# Substitutions in a minibinder against a Spirochaetaceae PIN domain protein

The surface covered by the binder runs from a loop of the target, Thr59 to Leu65, to a helix bearing Val73, Glu76 and Ala77, with Leu13 and Tyr79 nearby. The target is a PIN domain-containing protein from Spirochaetaceae. The 64-residue minibinder meets it mainly through helix 1, with some contacts from helix 2. All structures and effects on binding are computed estimates, not measurements.

Target sequence: MKHNQQLEQMWLLSIGCYVPDGTVRGAVEVKNYDAKRKKNSYISGINFWEIALKYSLGTLEFNGLNPEQISEVSMEAGYHVAELDYKVFASYYKLPKKENHKDPFDRMLIWQAIQNDYTLITKDEKIEQYVPDGLKVIVGT

Starting binder: NKSPREIELEQKETKLSSLLVLLTALNRIRDKSNGAKRRETERKIEIVQEDIKETRAIIAELKQ

Predicted starting complex, target first:
């Protein structure tokens, strides 16, 4: 049962977890990826910015932790930072619009993943509609 | 044109996603820690796990 909780946790890392080479598929494959390949996961600066913004607006809070402490825990845990290149930001306009998915944080994460060939891990099945645009995604159940 | 209920649901789902990232990070720290550092990390894990439980309950009510 702990494997299922860990896999659920990885699937729920949709706001900032990338898999570097895109070889992992599905919940079972994600578990095997972590155990067998020991690949590191990435968190985007976009994730920390979203957390910090929502915290400052009062719409996101954590028991006893602020966004800076969350970022420090993440780095101590061994996550790598997916670098933010100005060319990725400036080219964001090329990502096709979707009628049923408009969240600018998610769309910027998707674009970063496409441009850097990362695999995005998410629970949001609507993100799969970006696969034709070049996105590699693992969707949790 | 999102309703207040839909907005709250999105906020709680964002919080849950962030808490799960944090829990994963804390578990990694715990697994490579010993002594006092490990015990402190385990206390943080308990706090985060309770926050997750509460957040999941709120999400479940919002989806009914």
């Amino acid at each position: 049962m702990k494997h299922n909780q860990q896999l659920e946790q990885m699937w729920l890392l949709s706001i900032g977890c990338y898999v570097p080479d895109g070889t992992v598929r599905g919940a079972v494959e994600v578990k095997n990826y972590d155990a067998k390949r020991k690949k590191n996961s990435y968190i985007s600066g976009i994730n920390f910015w979203e957390i910090a913004l929502k915290y400052s607006l009062g719409t996101l809070e954590f028991n006893g932790l602020n966004p800076e402490q969350i970022s420090e825990v993440s780095m101590e845990a061994g996550y790598h930072v997916a670098e933010l290149d100005y060319k990725v930001f400036a080219s964001y306009y090329k990502l096709p619009k979707k009628e049923n998915h408009k969240d600018p944080f998610d769309r910027m994460l998707i674009w970063q993943a496409i441009q850097n060939d990362y695999t995005l891990i998410t629970k949001d099945e609507k993100i799969e509609q970006y696969v034709p645009d070049g996105l590699k995604v693992i969707v949790g159940t | 044109n999102k309703s207040p209920r839909e907005i709250e649901l999105e906020q709680k789902e964002t919080k849950l996603s962030s808490l799960l990232v944090l829990l994963t990070a804390l578990n990694r720290i715990r697994d490579k820690s010993n002594g006092a550092k490990r015990r402190e990390t385990e206390r943080k894990i308990e706090i985060v796990q309770e926050d997750i439980k509460e957040t999941r309950a709120i999400i479940a009510e919002l989806k009914q």

Each mutant is made from, and compared with, the best design so far, called the template. Substitutions are always in the binder and carry forward only when a mutant becomes the template.

## D51Q

The D51Q mutant is predicted to bind more weakly than the template. Asp51, in helix 2, rests against the target's Asn63 and hydrogen-bonds to its backbone. The longer, neutral glutamine may fit this loop poorly, but the mutant cannot be placed reliably enough to tell.

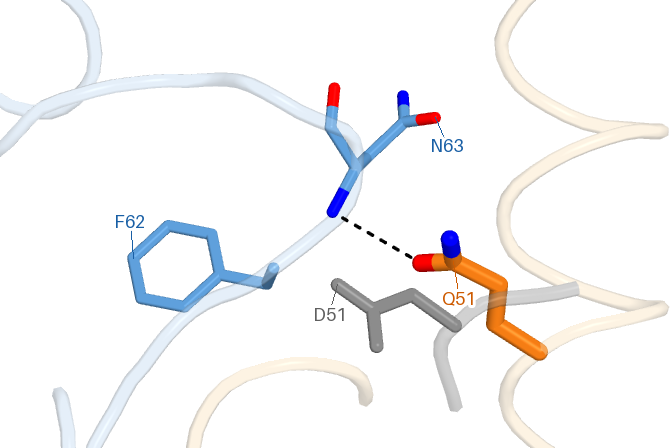
D51Q beside the target's Phe62 and Asn63, with the old side chain gray, the new one orange and target residues blue. Dashes in these pictures mark polar contacts in a single prediction; only those that persist from model to model count as bonds in the text.

## L26K

With L26K, the template is expected to remain the better binder. Leu26, in helix 1, lies against the target's Val73. No reliable pose emerges for the mutant, though a charged lysine plausibly makes a poor partner for valine.

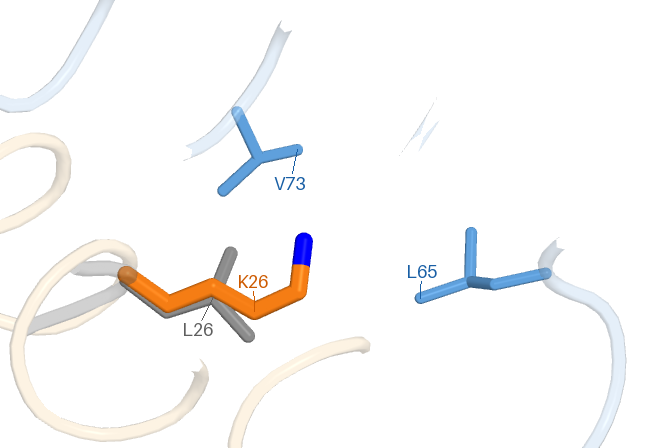
L26K, laid onto the template's pose, near the target's Leu65 and Val73.

## Q11E/K15L

Q11E/K15L undermines the predicted interaction. In helix 1, Gln11 touches the target's Thr59, while Lys15 lies along Leu60 and hydrogen-bonds to the Glu61 backbone. Together the substitutions make the binder more negative near that glutamate, which may be unfavorable. The pose is uncertain, and their effects cannot be separated.

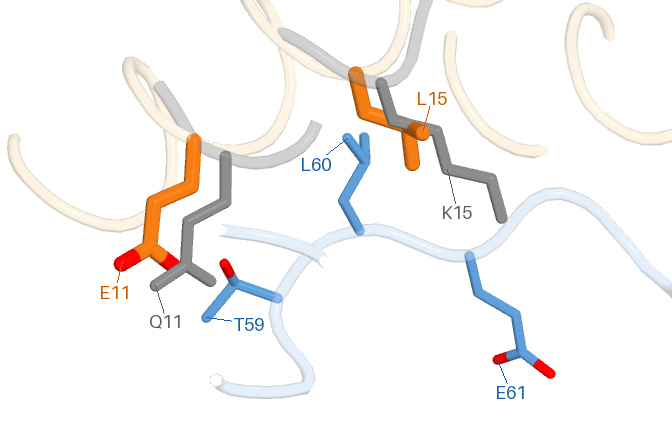
Q11E/K15L near the target's Thr59, Leu60 and Glu61.

## T14F/K32R

For T14F/K32R, the computed verdict is an improved binder. Thr14, in helix 1, only grazes the target's Glu50, Lys54 and Leu60, whereas phenylalanine packs against all three and Ile51. Farther along the helix, Arg32 keeps the hydrogen bond that Lys32 makes to the target's Glu76 backbone. The binder's Ile47 also gains contact with the target's Asn63.

The ring probably helps by covering nonpolar surface that threonine leaves exposed, although neither substitution is tested alone. This mutant becomes the template.

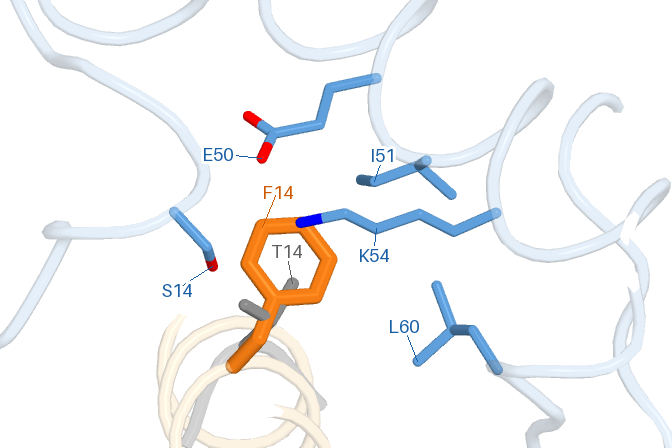
T14F among the target's Glu50, Ile51, Lys54 and Leu60.

## E50Q

Modelled binding of the E50Q mutant is on par with that of the template. The binder's Glu50, in helix 2, has no persistent contact with the target, and neither does glutamine. The pose shifts, but the charge appears dispensable.

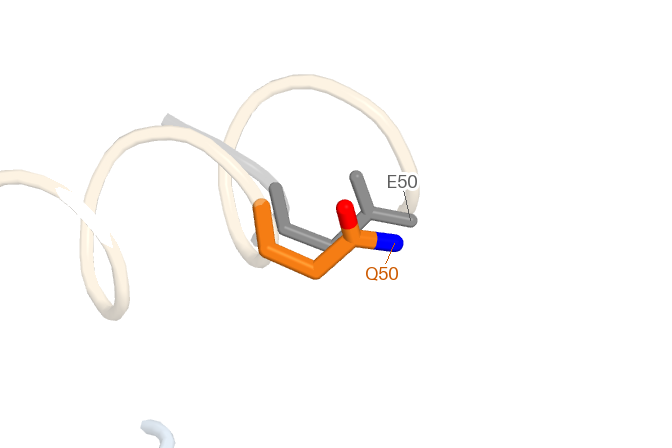
E50Q, with no target residue close enough to be drawn.

## V21F

With V21F, the template is predicted to be outperformed by a wide margin. In the template, Val21 of helix 1 touches the target's Leu12 and Ile15. Phenylalanine instead reaches Ile43, Ser74 and Tyr79, suggesting that its large ring fills a mostly nonpolar site beyond the reach of valine. The mutant becomes the template, now carrying T14F/V21F/K32R.

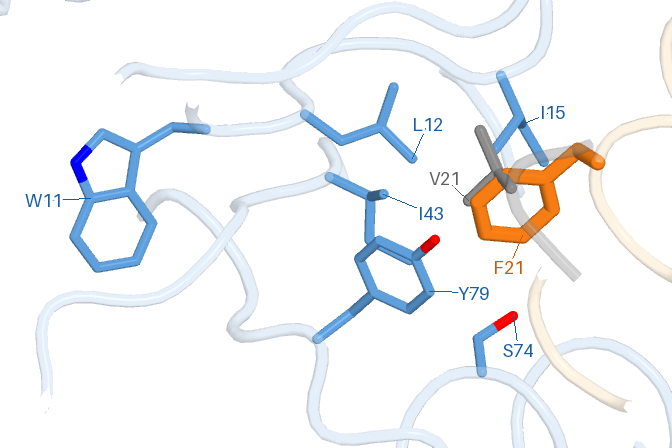
V21F with the target's Leu12, Ile15, Ile43, Ser74 and Tyr79.

## S17K/K37Y

S17K/K37Y severely undermines the modelled interaction. Ser17, in helix 1, has no lasting contact, while Lys37, in helix 2, forms a salt bridge with the target's Glu76. Tyrosine cannot supply that charge, and lysine at 17 may crowd the nearby target loop. Without a dependable pose, either or both could be responsible.

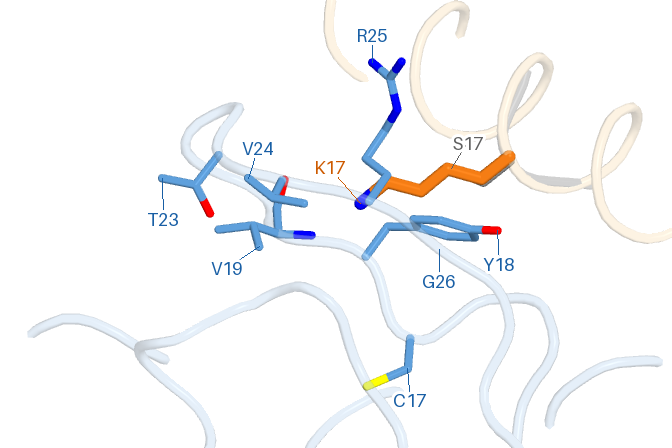
S17K, laid onto the template's pose, near the target's Cys17, Tyr18, Val19 and Arg25.

## R32E

R32E yields an equivalent binder in the prediction. Arg32, in helix 1, hydrogen-bonds to the target's Glu76 backbone and touches Ala77. In a shifted pose, glutamate instead forms a salt bridge with the target's Lys38, so one polar contact may compensate for another.

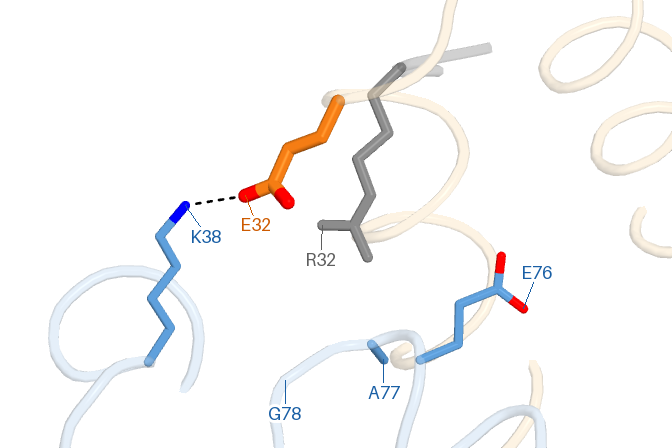
R32E near the target's Lys38, Glu76 and Ala77.

## S18E

The S18E mutant has weaker predicted binding than the template. Ser18, in helix 1, sits against the target's Phe62, and glutamate reaches Ile51 as well. The pose shifts, and the binder's Phe14 trades the target's Ile51 for Arg25. Placing a carboxylate between nonpolar side chains probably costs more than the added contact returns.

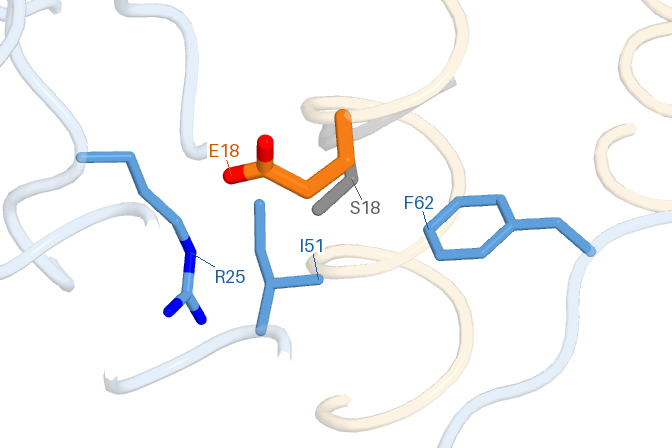
S18E with the target's Arg25, Ile51 and Phe62.

## Q11L/D51Y

With Q11L/D51Y, the template is expected to be by far the better binder. Leu11, in helix 1, keeps the contact with the target's Thr59 and adds Lys54. Tyr51, in helix 2, preserves both contacts with Asn63, and the binder's Lys15 gains a salt bridge to the target's Glu61.

However, the binder's Leu22 and Ile47 lose the target's Leu65 and Asn63, respectively. A bulky tyrosine may disturb packing along the loop, but the substitutions are not separated, and the contacts hardly explain so large a decline.

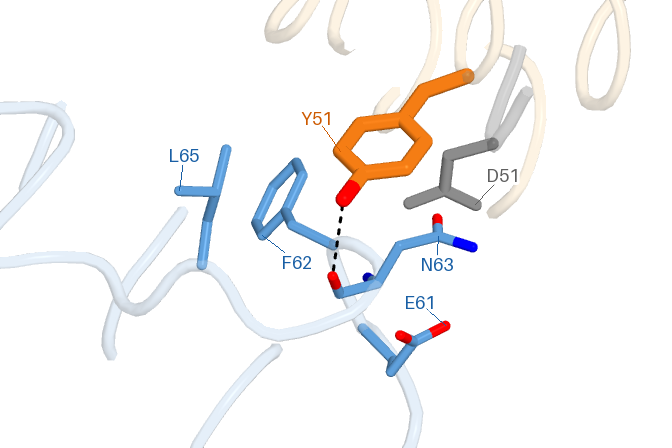
D51Y beside the target's Glu61, Phe62, Asn63 and Leu65.

## I29R/I47M

I29R/I47M sharply weakens the computed interaction. Ile29, in helix 1, packs against the target's Val73, Glu76 and Ala77. Arginine keeps only Glu76, with which it forms a salt bridge. In helix 2, Met47 touches the target's Asn63 as isoleucine does, and Lys44 gains contact with the target's Leu65. The new ion pair may be poor compensation for lost nonpolar packing, though methionine could also contribute.

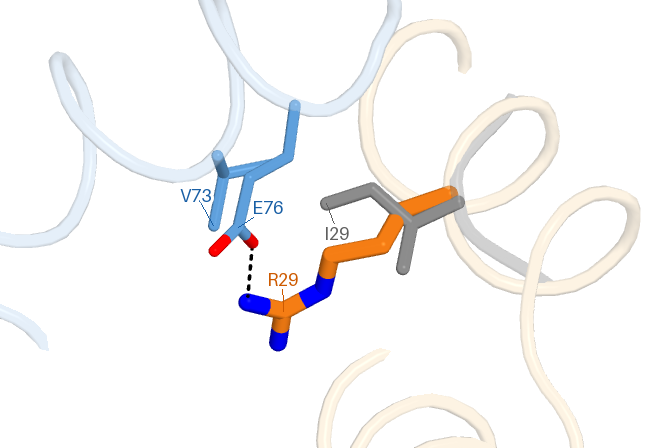
I29R near the target's Val73 and Glu76, with the template laid onto the new pose.

## R28K

For R28K, the predicted verdict is an equivalent binder. Arg28, in helix 1, forms a salt bridge with the target's Glu29, hydrogen-bonds to Tyr79, and lies against Ala77 and Tyr79. Lysine retains only Ala77. The contacts do not explain why this loss matters so little.

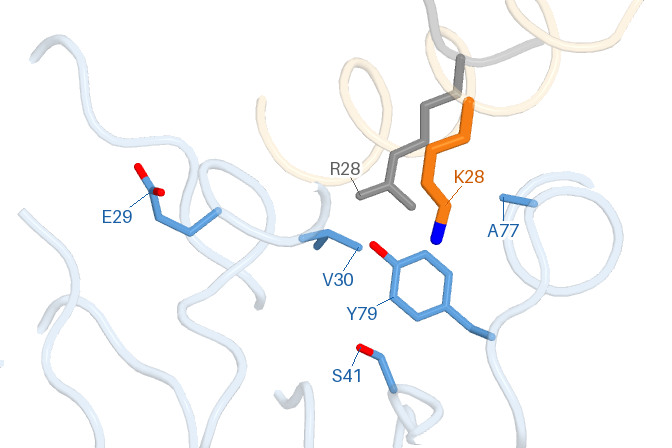
R28K with the target's Glu29, Ala77 and Tyr79.

## D51G

The D51G mutant is modelled to bind about as well as the template. Glycine in helix 2 scarcely reaches the target's Asn63, the pose shifts, and the binder's Leu22 leaves the target's Leu65. The aspartate's hydrogen bond thus seems dispensable. Given the glutamine and tyrosine mutants, this position may tolerate losing a side chain better than gaining a larger one.

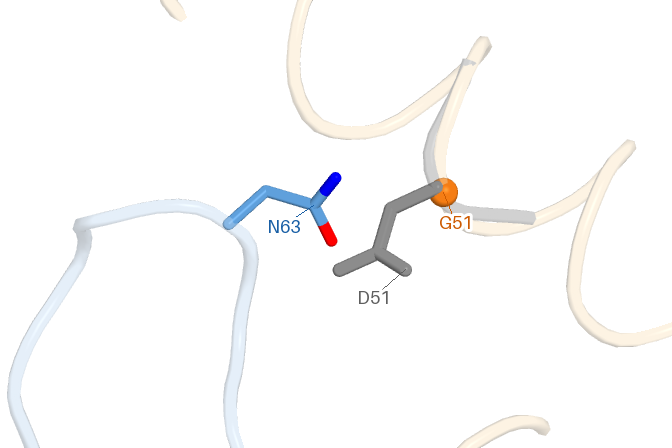
D51G beside the target's Asn63, with the template laid onto the new pose.

## R32L

With R32L, the template is matched in predicted binding. Leucine gives up the arginine's contacts with the target's Glu76 and Ala77 and forms no steady replacement. Since glutamate is also tolerated, this helix 1 position probably contributes little.

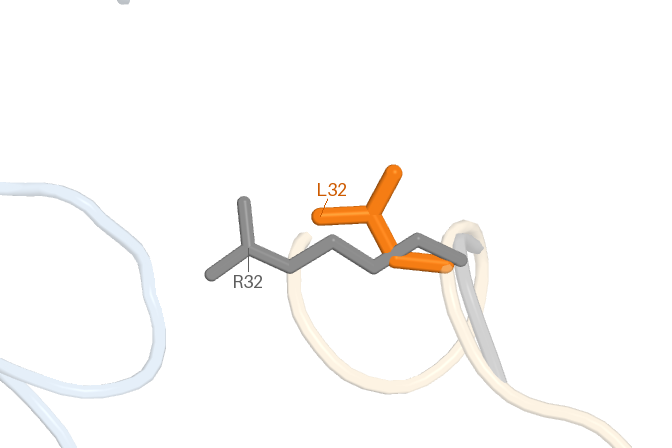
R32L, with the template laid onto the new pose and no target residue close enough to be drawn.

## E54N

E54N leaves the computed strength of the interaction essentially undisturbed. Glu54, in helix 2, only brushes the target's Asn63, and asparagine makes no stable contact. The binder also loses Ile47 packing and the Asp51 hydrogen bond at Asn63, along with Leu22 packing on the target's Leu65. These contacts appear to be secondary.

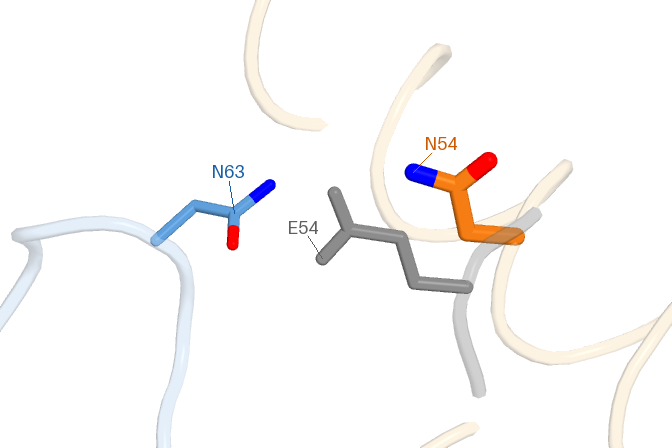
E54N near the target's Asn63.

## S17A/F21W

S17A/F21W is assessed as an equivalent binder in the prediction. In helix 1, Ala17 lightly touches the target's Ile15 and Gly16, where serine has no steady contact. In a shifted pose, Trp21 keeps the target's Ile43, exchanges Tyr79 for Leu13 and Ile15, and hydrogen-bonds to Ser74. The site seems to accept either aromatic ring, at least with Ala17 present.

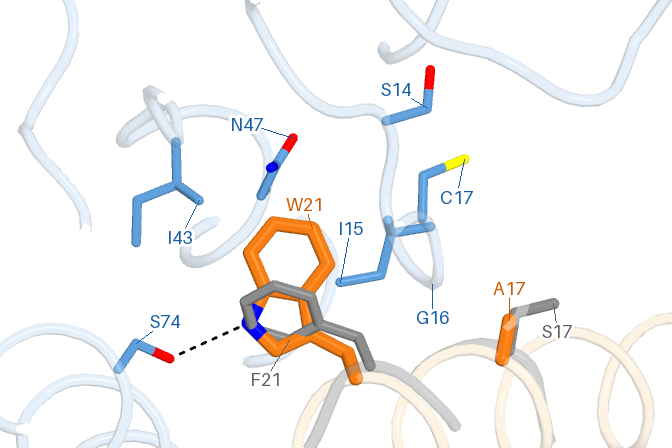
S17A/F21W with the target's Ile15, Gly16, Ile43 and Ser74.

## S18I

The S18I mutant is predicted to bind more strongly than the template. Where Ser18 of helix 1 touches only the target's Phe62, isoleucine packs against Ile15, Ile51, Leu60 and Phe62. The binder's Lys12 and Lys15 gain salt bridges to the target's Glu61, and Lys15 also reaches Phe62. The binder's Phe14 and Leu22 lose the target's Ile51 and Leu65, respectively.

The contrast with glutamate suggests that this pocket rewards nonpolar bulk rather than size alone. The mutant becomes the template.

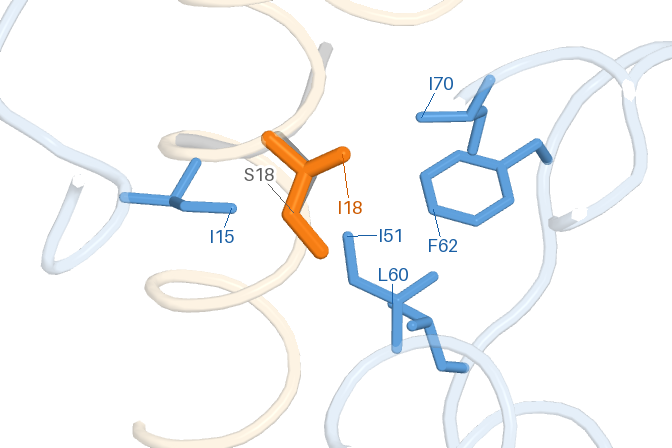
S18I among the target's Ile15, Ile51, Leu60, Phe62 and Ile70.

## K12L/L23S

With K12L/L23S, the template is expected to be matched as a binder. Both positions lie in helix 1, and residue 23 makes no persistent contact as either leucine or serine. Leu12 gives up the salt bridge to the target's Glu61, and the binder's Lys15 loses its bridge too. These ion pairs therefore seem unlikely to account for the gain from S18I.

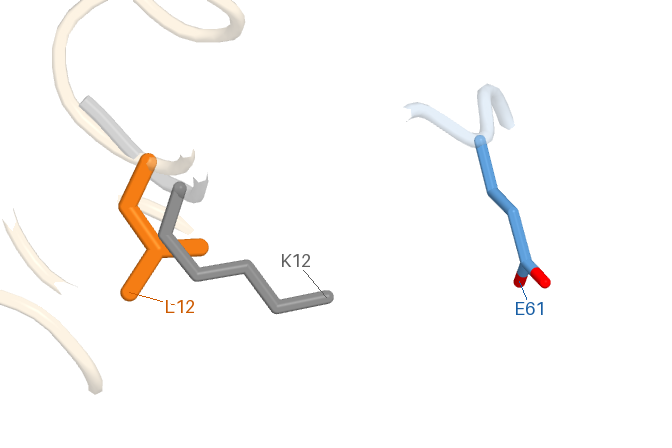
K12L near the target's Glu61.

## The resulting design

The best design overall carries T14F/S18I/V21F/K32R. It has a confidently modelled interface and is predicted to bind far better than the starting binder.

Final binder: NKSPREIELEQKEFKLSILLFLLTALNRIRDRSNGAKRRETERKIEIVQEDIKETRAIIAELKQ

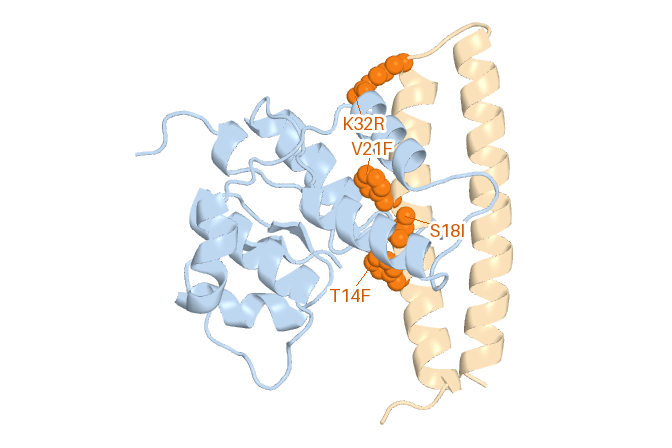
The final complex, with the target pale blue, the binder pale orange and side chains that differ from the start as orange spheres.

## What this target wants from a binder

The predictions favor a nonpolar face on helix 1. Position 21 suits a large aromatic side chain reaching the target's Ile43, Ser74 and Tyr79. Position 18 suits a branched hydrophobic one among the target's Ile15, Ile51, Leu60 and Phe62. Phe14, introduced only alongside Arg32, probably adds useful packing on the target's Glu50, Lys54 and Leu60. The binder's Leu22, Leu26 and Ile29 extend this face over the target's Val73.

Polar contacts appear more negotiable, with substitutions tolerated at binder positions 12, 28, 32, 50 and 54. Lys15 and Lys37, facing the target's Glu61 and Glu76, are prudent to keep, although each is replaced only in a double mutant. The predictions disfavor glutamate at 18, lysine at 26, probably arginine at 29, and side chains larger than aspartate at 51.